# Side chains at the interface of a minibinder and a fungal phosphatase

The target is a protein-tyrosine phosphatase from a fungus of uncertain classification (Fungi incertae sedis). The site comprises strands and loops near its N-terminus, together with neighbouring helices.

Target sequence: MSRSPQVLLLTPPEQFGIVEPGIYRSDMLQPSHFPFIKQFNFKTMVMLSPEMPNRVTSNYLEENDTRLVHLGMATWKPTQPSTWRPVSEELIKEGLELILSVETHPVLIMCTSGIHETGTLVGCLRKLEGWNFSSIVTEYRAYAGTKARYVNEQFIELFDLDLVTLPLNIPSWLIDQQNMLVSIGNMLD

Starting minibinder, 93 residues: MAEKLKAKYEAIKAEFEAEPGRELELEFLSEETVEATITVNGKKYKIEFTPDGILLWAENLEGDPNDPAAIKALVDLWVIILRYQQEIFRELN

The two are predicted to dock like this:
């Protein structure tokens, strides 16, 4: 028996998730997502891929006082011709420093599919948070499914945390996490 | 994931139902499908999602699909489930 005709209440964007309190992720925002997204009152949306919002989406952002920070065009140098280069260290550094400022929260991180650029940024955040690599990959793959890319996992593994300058006003949950890491390190000495 | 999320069911239910007029029943249909039946102010809605929190579909059973209270309840439930999923990832760390 086929399922009855559905009257959907909401259409969330694909790959929608909570990264940490105040930080969310998804694929690229489309008009069908607006009723769902509006419930979060996002102050900031961060686009990590090159696509620009269309007129309908731009009007939505303006009407809802949402700031769009487009890091996917942070190609202040000519883009290099590589079809498989997922992200740059500069993109990840800028993204982390942006989303870790409570002044941007609630913040939504987006890219074309919500998997590659977004998943790599979140993975690097987990590295900063002190997660072991196995757990980072588990989370990345939960969103990526069959689309997981080894190059993204390798990028996360090799990402240099020293590139990141923590912003002045970081979330309380990050402060708590950093204090925990220091305490564990002192005990292991 | 399904088993670990299922272990969180009573906590998820308690948190969702803390707001007046809300009821929640979760059914873990498979390793890949969770069904939620929510009641919001006496009206029922049905939601299917993966244990990873990916919404497969949501259906209005009795209520008004544009009811702001139903919309907020659905979003709240989704957020609650995603928070527990994130906690499960952290516990594996």
């Amino acid at each position: 028996m086929s399922r009855s005709p559905q009257v959907l209440l909401l259409t969330p964007p694909e790959q929608f998730g909570i990264v940490e309190p105040g930080i969310y992720r998804s694929d690229m925002l489309q008009p069908s997502h607006f009723p769902f997204i509006k419930q979060f009152n996002f102050k900031t949306m961060v686009m990590l891929s090159p696509e620009m919002p269309n007129r309908v989406t731009s009007n939505y952002l303006e009407e809802n006082d949402t700031r769009l920070v487009h890091l996917g065009m942070a190609t202040w140098k000519p883009t290099q011709p590589s079809t498989w280069r997922p992200v740059s260290e500069e993109l990840i550094k800028e993204g982390l420093e942006l989303i870790l400022s409570v002044e941007t929260h609630p913040v939504l991180i987006m890219c074309t599919s919500g998997i590659h650029e977004t998943g790599t940024l979140v993975g690097c955040l987990r590295k900063l948070e002190g997660w072991n690599f196995s757990s980072i990959v588990t989370e990345y793959r939960a969103y990526a499914g069959t689309k997981a890319r080894y190059v993204n996992e390798q990028f996360i593994e090799l990402f240099d945390l020293d590139l990141v300058t923590l912003p002045l006003n970081i979330p309380s949950w990050l402060i708590d996490q950093q204090n925990m890491l220091v305490s564990i390190g002192n005990m292991l000495d | 994931m399904a088993e670990k999320l299922k272990a969180k069911y009573e906590a998820i239910k308690a948190e969702f139902e803390a707001e007046p007029g809300r009821e929640l029943e979760l059914e873990f249909l498979s390793e890949e499908t969770v069904e939620a039946t929510i009641t919001v102010n006496g009206k029922k809605y049905k939601i299917e999602f993966t244990p990873d929190g990916i919404l497969l579909w949501a259906e209005n059973l009795e209520g008004d699909p544009n009811d702001p209270a139903a919309i907020k309840a659905l979003v709240d439930l989704w957020v609650i489930i995603l928070r527990y999923q994130q906690e499960i990832f952290r516990e594996l760390n």

Structures and binding changes alike come from a model's assessment of each interface, not from measurement. Each variant makes one substitution in the current lead, the best design so far.

## Y to M at position 45

Problem: What happens when methionine replaces a tyrosine in the binder's third strand?

Solution: The variant comes out level in the prediction, so the starting design stays. Binder Y45 rests against target L9, whereas M45 finds no steady partner. That contact appears to contribute little.

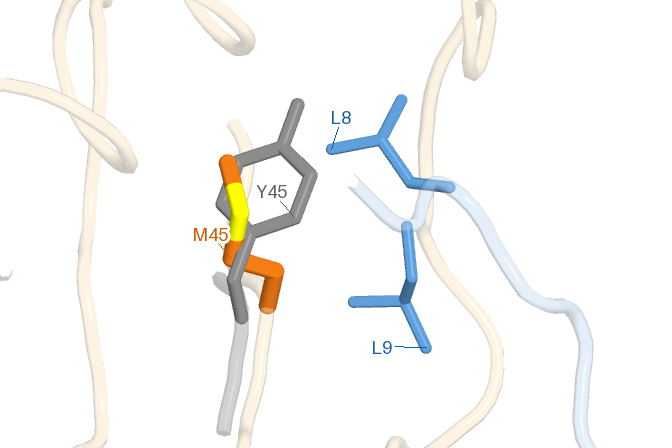
Y to M at position 45, with the old side chain gray, the new one orange, and target L8 and L9 blue. Only one of the repeated predictions is pictured each time, with dashes for its possible hydrogen bonds; the text follows the consensus of the predictions, so the two can differ.

## V to A at position 79

Problem: Does it matter if this valine in the binder's second helix shrinks to alanine?

Solution: Alanine comes out behind in the prediction and is dropped. Binder V79 lies against target I18 and F40, but A79 only grazes I18. The smaller side chain probably leaves this hydrophobic patch underfilled.

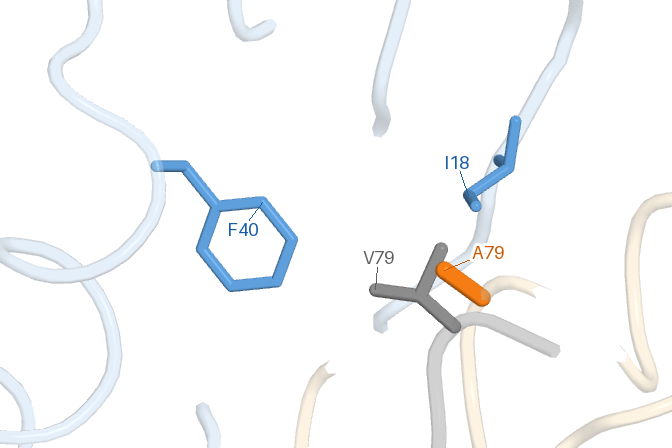
V to A at position 79, beside target I18 and F40.

## W to F at position 78

Problem: One residue earlier in that helix, how does phenylalanine compare with tryptophan?

Solution: It comes out far ahead in the prediction, and this variant becomes the current lead. Binder W78 touches target P12, while F78 reaches P12, F16 and F36. Binder I54 also gains contact with target P12. The smaller, wholly nonpolar ring seems to fit better among the target's rings.

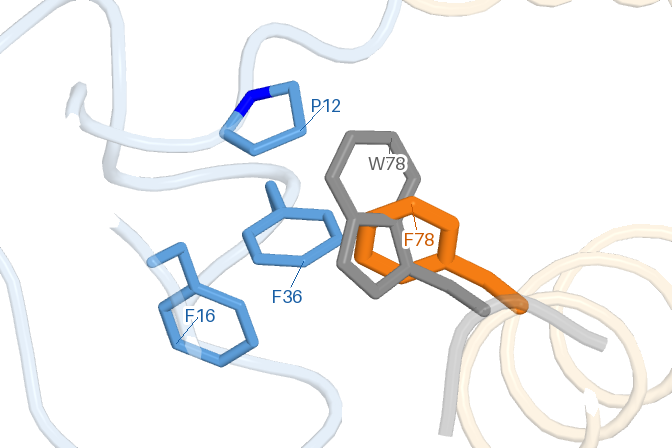
W to F at position 78, with target P12, F16 and F36.

## F to H at position 78

Problem: What does histidine's ring do in the same place?

Solution: The prediction puts it far behind, and F78 stays. Binder H78 still touches target P12, F16 and F36, but the binder shifts, and its I54 loses a backbone hydrogen bond to target L10. A polar ring is probably a poor match for these nonpolar neighbours, even though it reaches them.

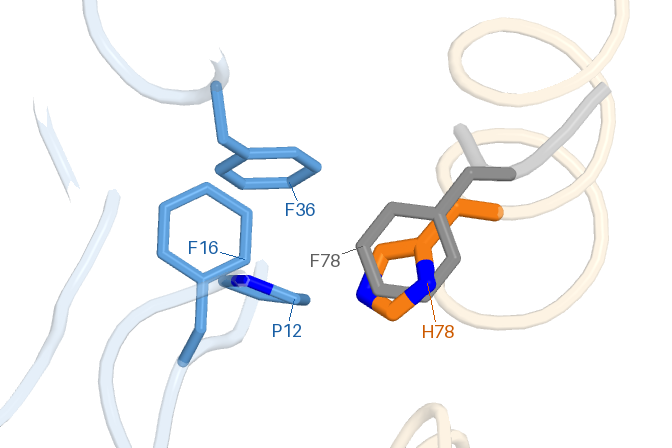
F to H at position 78, among target P12, F16 and F36.

## V to I at position 75

Problem: Isoleucine adds one carbon to this helical side chain. Which way does the result go?

Solution: The variant falls behind in the prediction and is set aside. Binder V75 contacts target Q39 and F40, and I75 adds L10 and F36. However, the binder moves, breaking the backbone bond between its I54 and target L10. Extra local contact may come at the expense of fit elsewhere.

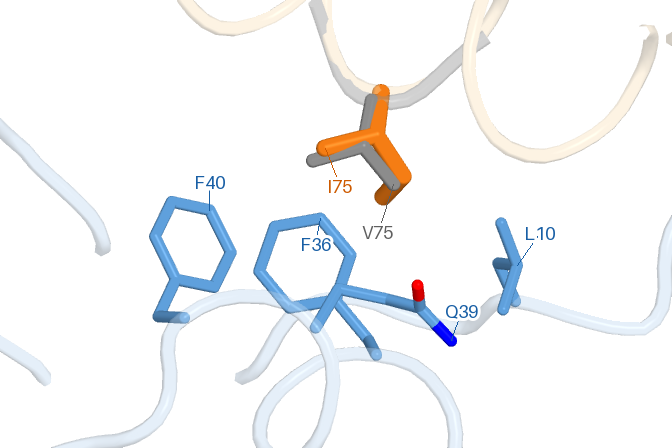
V to I at position 75, near target L10, F36, Q39 and F40.

## P to D at position 65

Problem: Suppose a proline in a binder loop becomes aspartate. What follows?

Solution: Aspartate comes out behind in the prediction, so proline remains. Binder P65 touches target Q6, while D65 meets target L9 in a shifted pose that lacks the backbone bond to target L10. The added charge may be unwelcome beside this largely nonpolar strand.

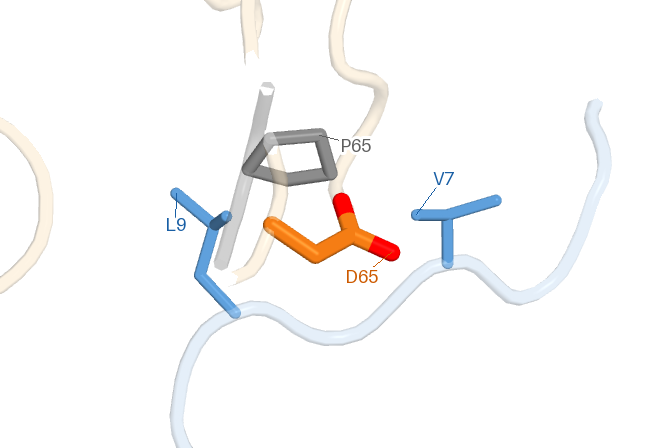
P to D at position 65, with target V7 and L9 and the old binder overlaid on the new pose.

## L to M at position 61

Problem: How does flexible methionine fare in place of a nearby loop leucine?

Solution: The two are about even in the prediction, and the current lead stands. Binder L61 contacts target R3, and M61 contacts target P5 instead. Near the end of the target's chain, one contact seems as useful as the other.

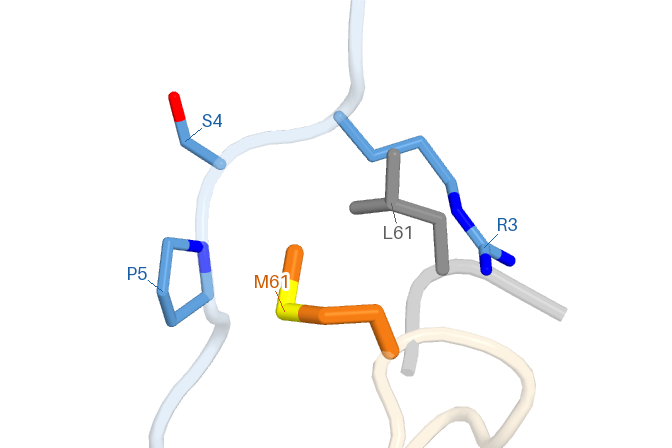
L to M at position 61, alongside target R3, S4 and P5.

## L to F at position 82

Problem: Back on the second helix, what comes of exchanging leucine for an aromatic ring?

Solution: This variant lands far behind in the prediction and is discarded. Binder L82 sits against target F16 and I18. F82 touches these and G17, but the binder is displaced, losing its backbone bond to target L10 and the contact between its L55 and target V7. The ring is probably the wrong shape for the space.

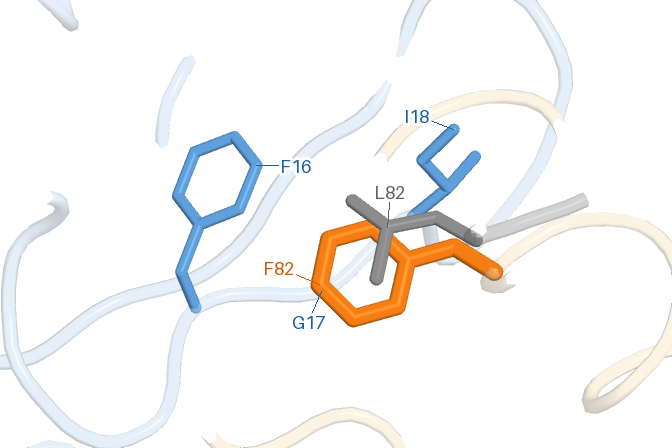
L to F at position 82, with target F16, G17 and I18.

## L to T at position 92

Problem: What if the leucine at the end of that helix becomes a small, polar threonine?

Solution: The prediction hardly changes, and leucine is retained. Either residue hydrogen-bonds through its backbone to target S135, which may explain why the side chain matters little. Binder N93 loses contacts with target W131 and N132 at no evident net cost.

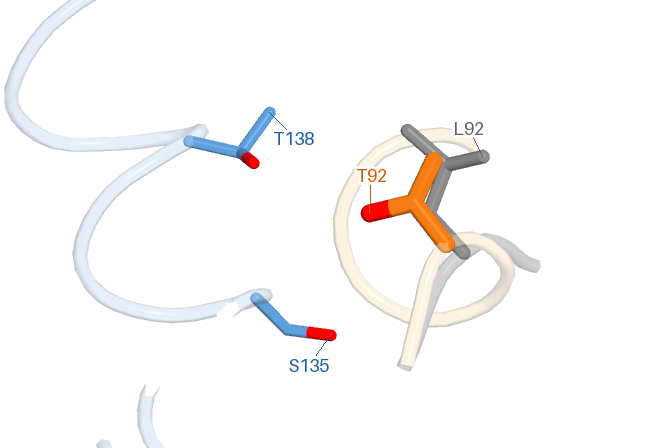
L to T at position 92, near target S135 and T138.

## I to F at position 54

Problem: How does the binder's fourth strand respond to phenylalanine in place of isoleucine?

Solution: The variant trails the current lead in the prediction and is not kept. Binder I54 touches target P12 and pairs its backbone with target L10. F54 instead meets target Q15 and Y143 as the binder moves, and the backbone bond from binder L56 to target L8 also goes. The bulkier residue appears to disrupt pairing between the strands.

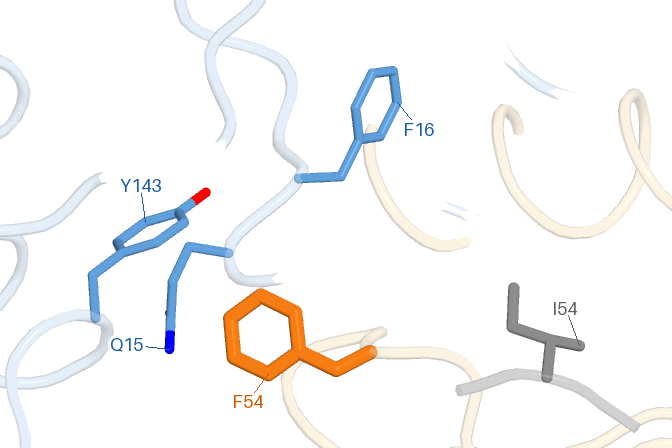
I to F at position 54, with target Q15, F16 and Y143 and the old binder superimposed on the new pose.

## P to Y at position 65

Problem: Returning to the loop proline, what should we expect from tyrosine?

Solution: It roughly ties in the prediction, leaving the current lead in place. Binder Y65 leans on target V7, where P65 touches target Q6. Proline itself thus seems dispensable, which suggests that the earlier setback is particular to aspartate.

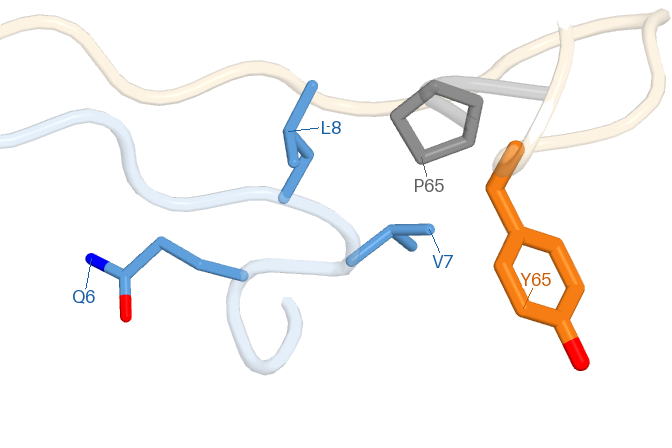
P to Y at position 65, beside target Q6, V7 and L8.

## L to Y at position 82

Problem: Tyrosine brings both a ring and a hydroxyl to this helical position. What is their effect?

Solution: Tyrosine comes out far behind in the prediction, so L82 stays. Binder Y82 keeps target I18, gives up F16, reaches V19 and E20, and hydrogen-bonds to the V19 backbone. Binder L55 and L56 lose their packing against target V7 and L8. The new bond apparently cannot make up for the altered nonpolar fit.

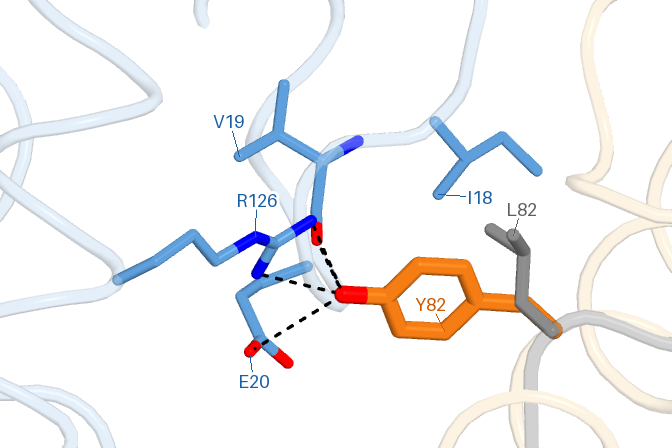
L to Y at position 82, with target I18, V19, E20 and R126 and the old binder overlaid on the new pose.

## W to P at position 57

Problem: What happens when a tryptophan in the fourth strand gives way to proline?

Solution: Proline comes out ahead in the prediction and joins F78 in the current lead. Binder W57 rests on target V7, while P57 only brushes S4, P5 and V7. Elsewhere, binder I54 and I71 gain contact with target L10, and binder V75 with target F36, though other contacts lapse. The benefit may be indirect, with less bulk or a stiffer backbone letting neighbours settle.

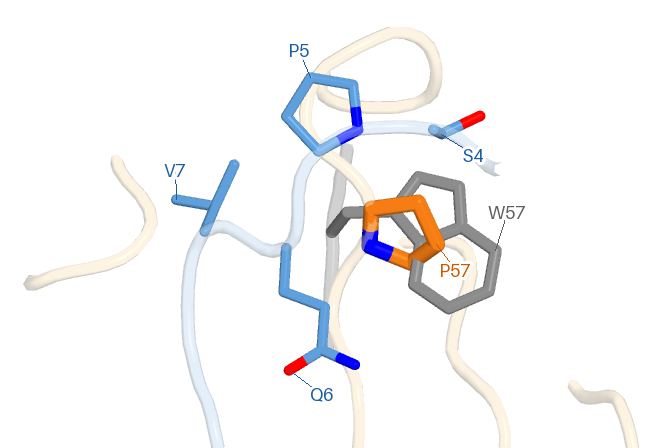
W to P at position 57, next to target S4, P5, Q6 and V7.

## L to S at position 82

Problem: Where does a small, polar serine place relative to this helical leucine?

Solution: It finishes far behind in the prediction and is rejected. Binder S82 retains target I18 but loses F16. The binder shifts, parting its F78 from target P12 and its I54 from target L10. With both larger and smaller replacements faring poorly, leucine's shape and nonpolar character seem well matched here.

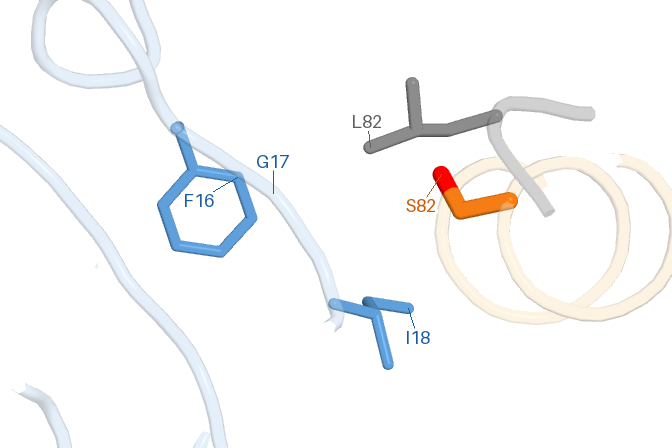
L to S at position 82, beside target F16, G17 and I18.

## F to L at position 78

Problem: Leucine is hydrophobic but has no ring. How does it compare with phenylalanine here?

Solution: The prediction leaves it far behind, and phenylalanine is kept. Binder L78 holds on to target F36 but loses P12 and F16, and the shifted binder lacks its backbone bond to target L10. Spanning this patch probably takes a flat ring as well as hydrophobicity.

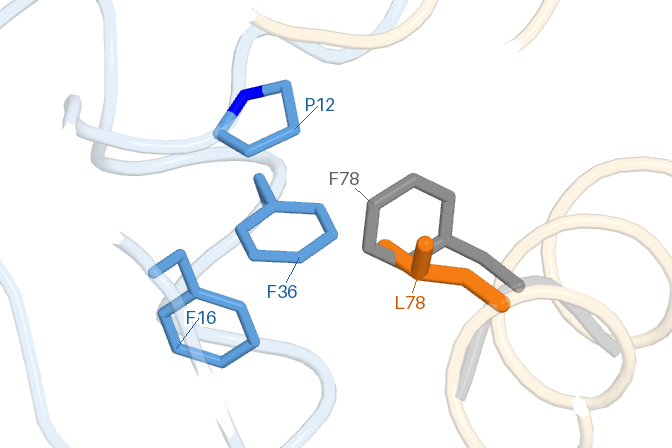
F to L at position 78, with target P12, F16 and F36.

## D to L at position 52

Problem: What results from turning a charged loop residue into a hydrophobic one?

Solution: The variant comes out far behind in the prediction, so aspartate remains. Binder D52 only skims target L9 and T11. L52 contacts target A142 in an altered pose, and binder I54 loses its hold on target L10. Leucine may draw the loop elsewhere, or aspartate may support its shape; the contacts do not settle which.

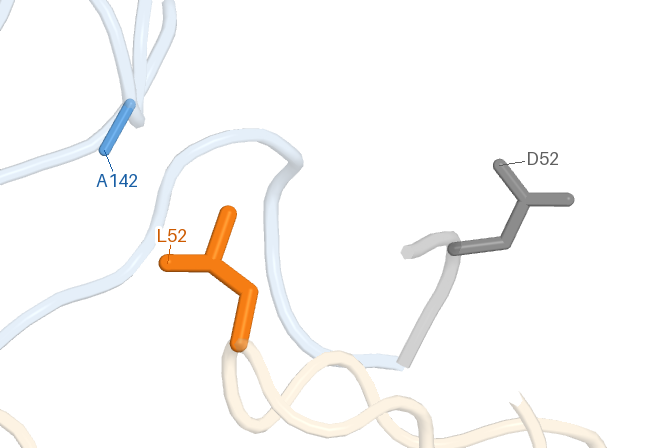
D to L at position 52, with target A142 and the old binder superimposed on the new pose.

## Q to D at position 86

Problem: On the second helix, how does a shorter, acidic side chain do in place of glutamine?

Solution: Aspartate ends up behind in the prediction and is not carried forward. Binder Q86 lies against target I18 and hydrogen-bonds to its backbone, whereas D86 scarcely reaches it. The salt bridge from binder R90 to target E139 also disappears. Glutamine's length and ability to donate a hydrogen bond probably matter.

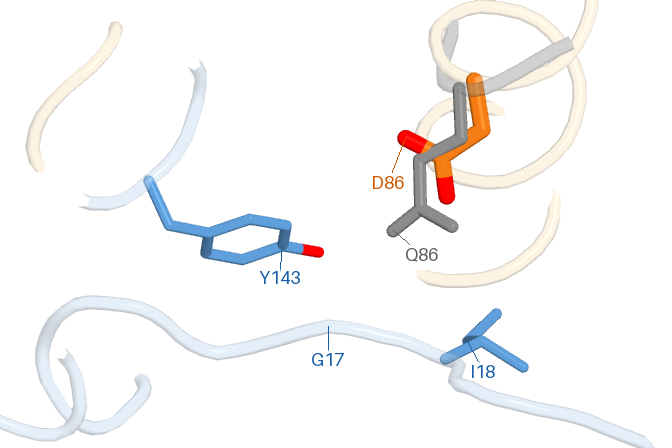
Q to D at position 86, near target G17, I18 and Y143.

## What this target wants from a binder

The best design carries W to F at position 78 and W to P at position 57. It comes out far ahead of the start in the prediction, with a confidently modelled interface.

Final sequence: MAEKLKAKYEAIKAEFEAEPGRELELEFLSEETVEATITVNGKKYKIEFTPDGILLPAENLEGDPNDPAAIKALVDLFVIILRYQQEIFRELN

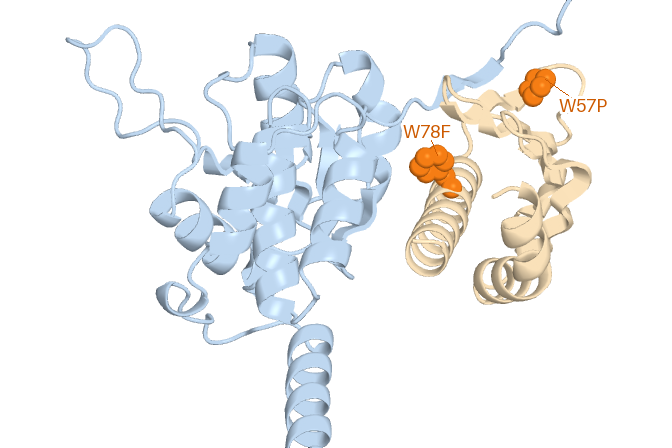
The whole final complex, with the target pale blue, the binder pale orange, and side chains that differ from the start as orange spheres.

The predictions favor a helix with closely fitted nonpolar side chains. Binder F78 spans target P12, F16 and F36, doing far better than tryptophan, histidine or leucine. Binder L82 covers target F16 and I18, where neither aromatic rings nor serine suit. Beside target F40, valine is preferred to isoleucine at binder position 75 and to alanine at 79. Farther along, binder Q86 supplies a hydrogen bond to the backbone of target I18.

They also favor backbone pairing along the target's N-terminal segment, where binder I54, L56 and A58 bond to target L10, V7 and P5, respectively. Around this stretch, the preferred binder residues are aspartate at 52, isoleucine at 54 and proline at 57. Binder positions 45, 61 and 92 tolerate the substitutions tried, and 65 accepts tyrosine but not aspartate.

Above all, the predictions argue against gaining local contacts at the price of displacing the binder: every variant that shifts and loses the backbone bond to target L10 comes out behind.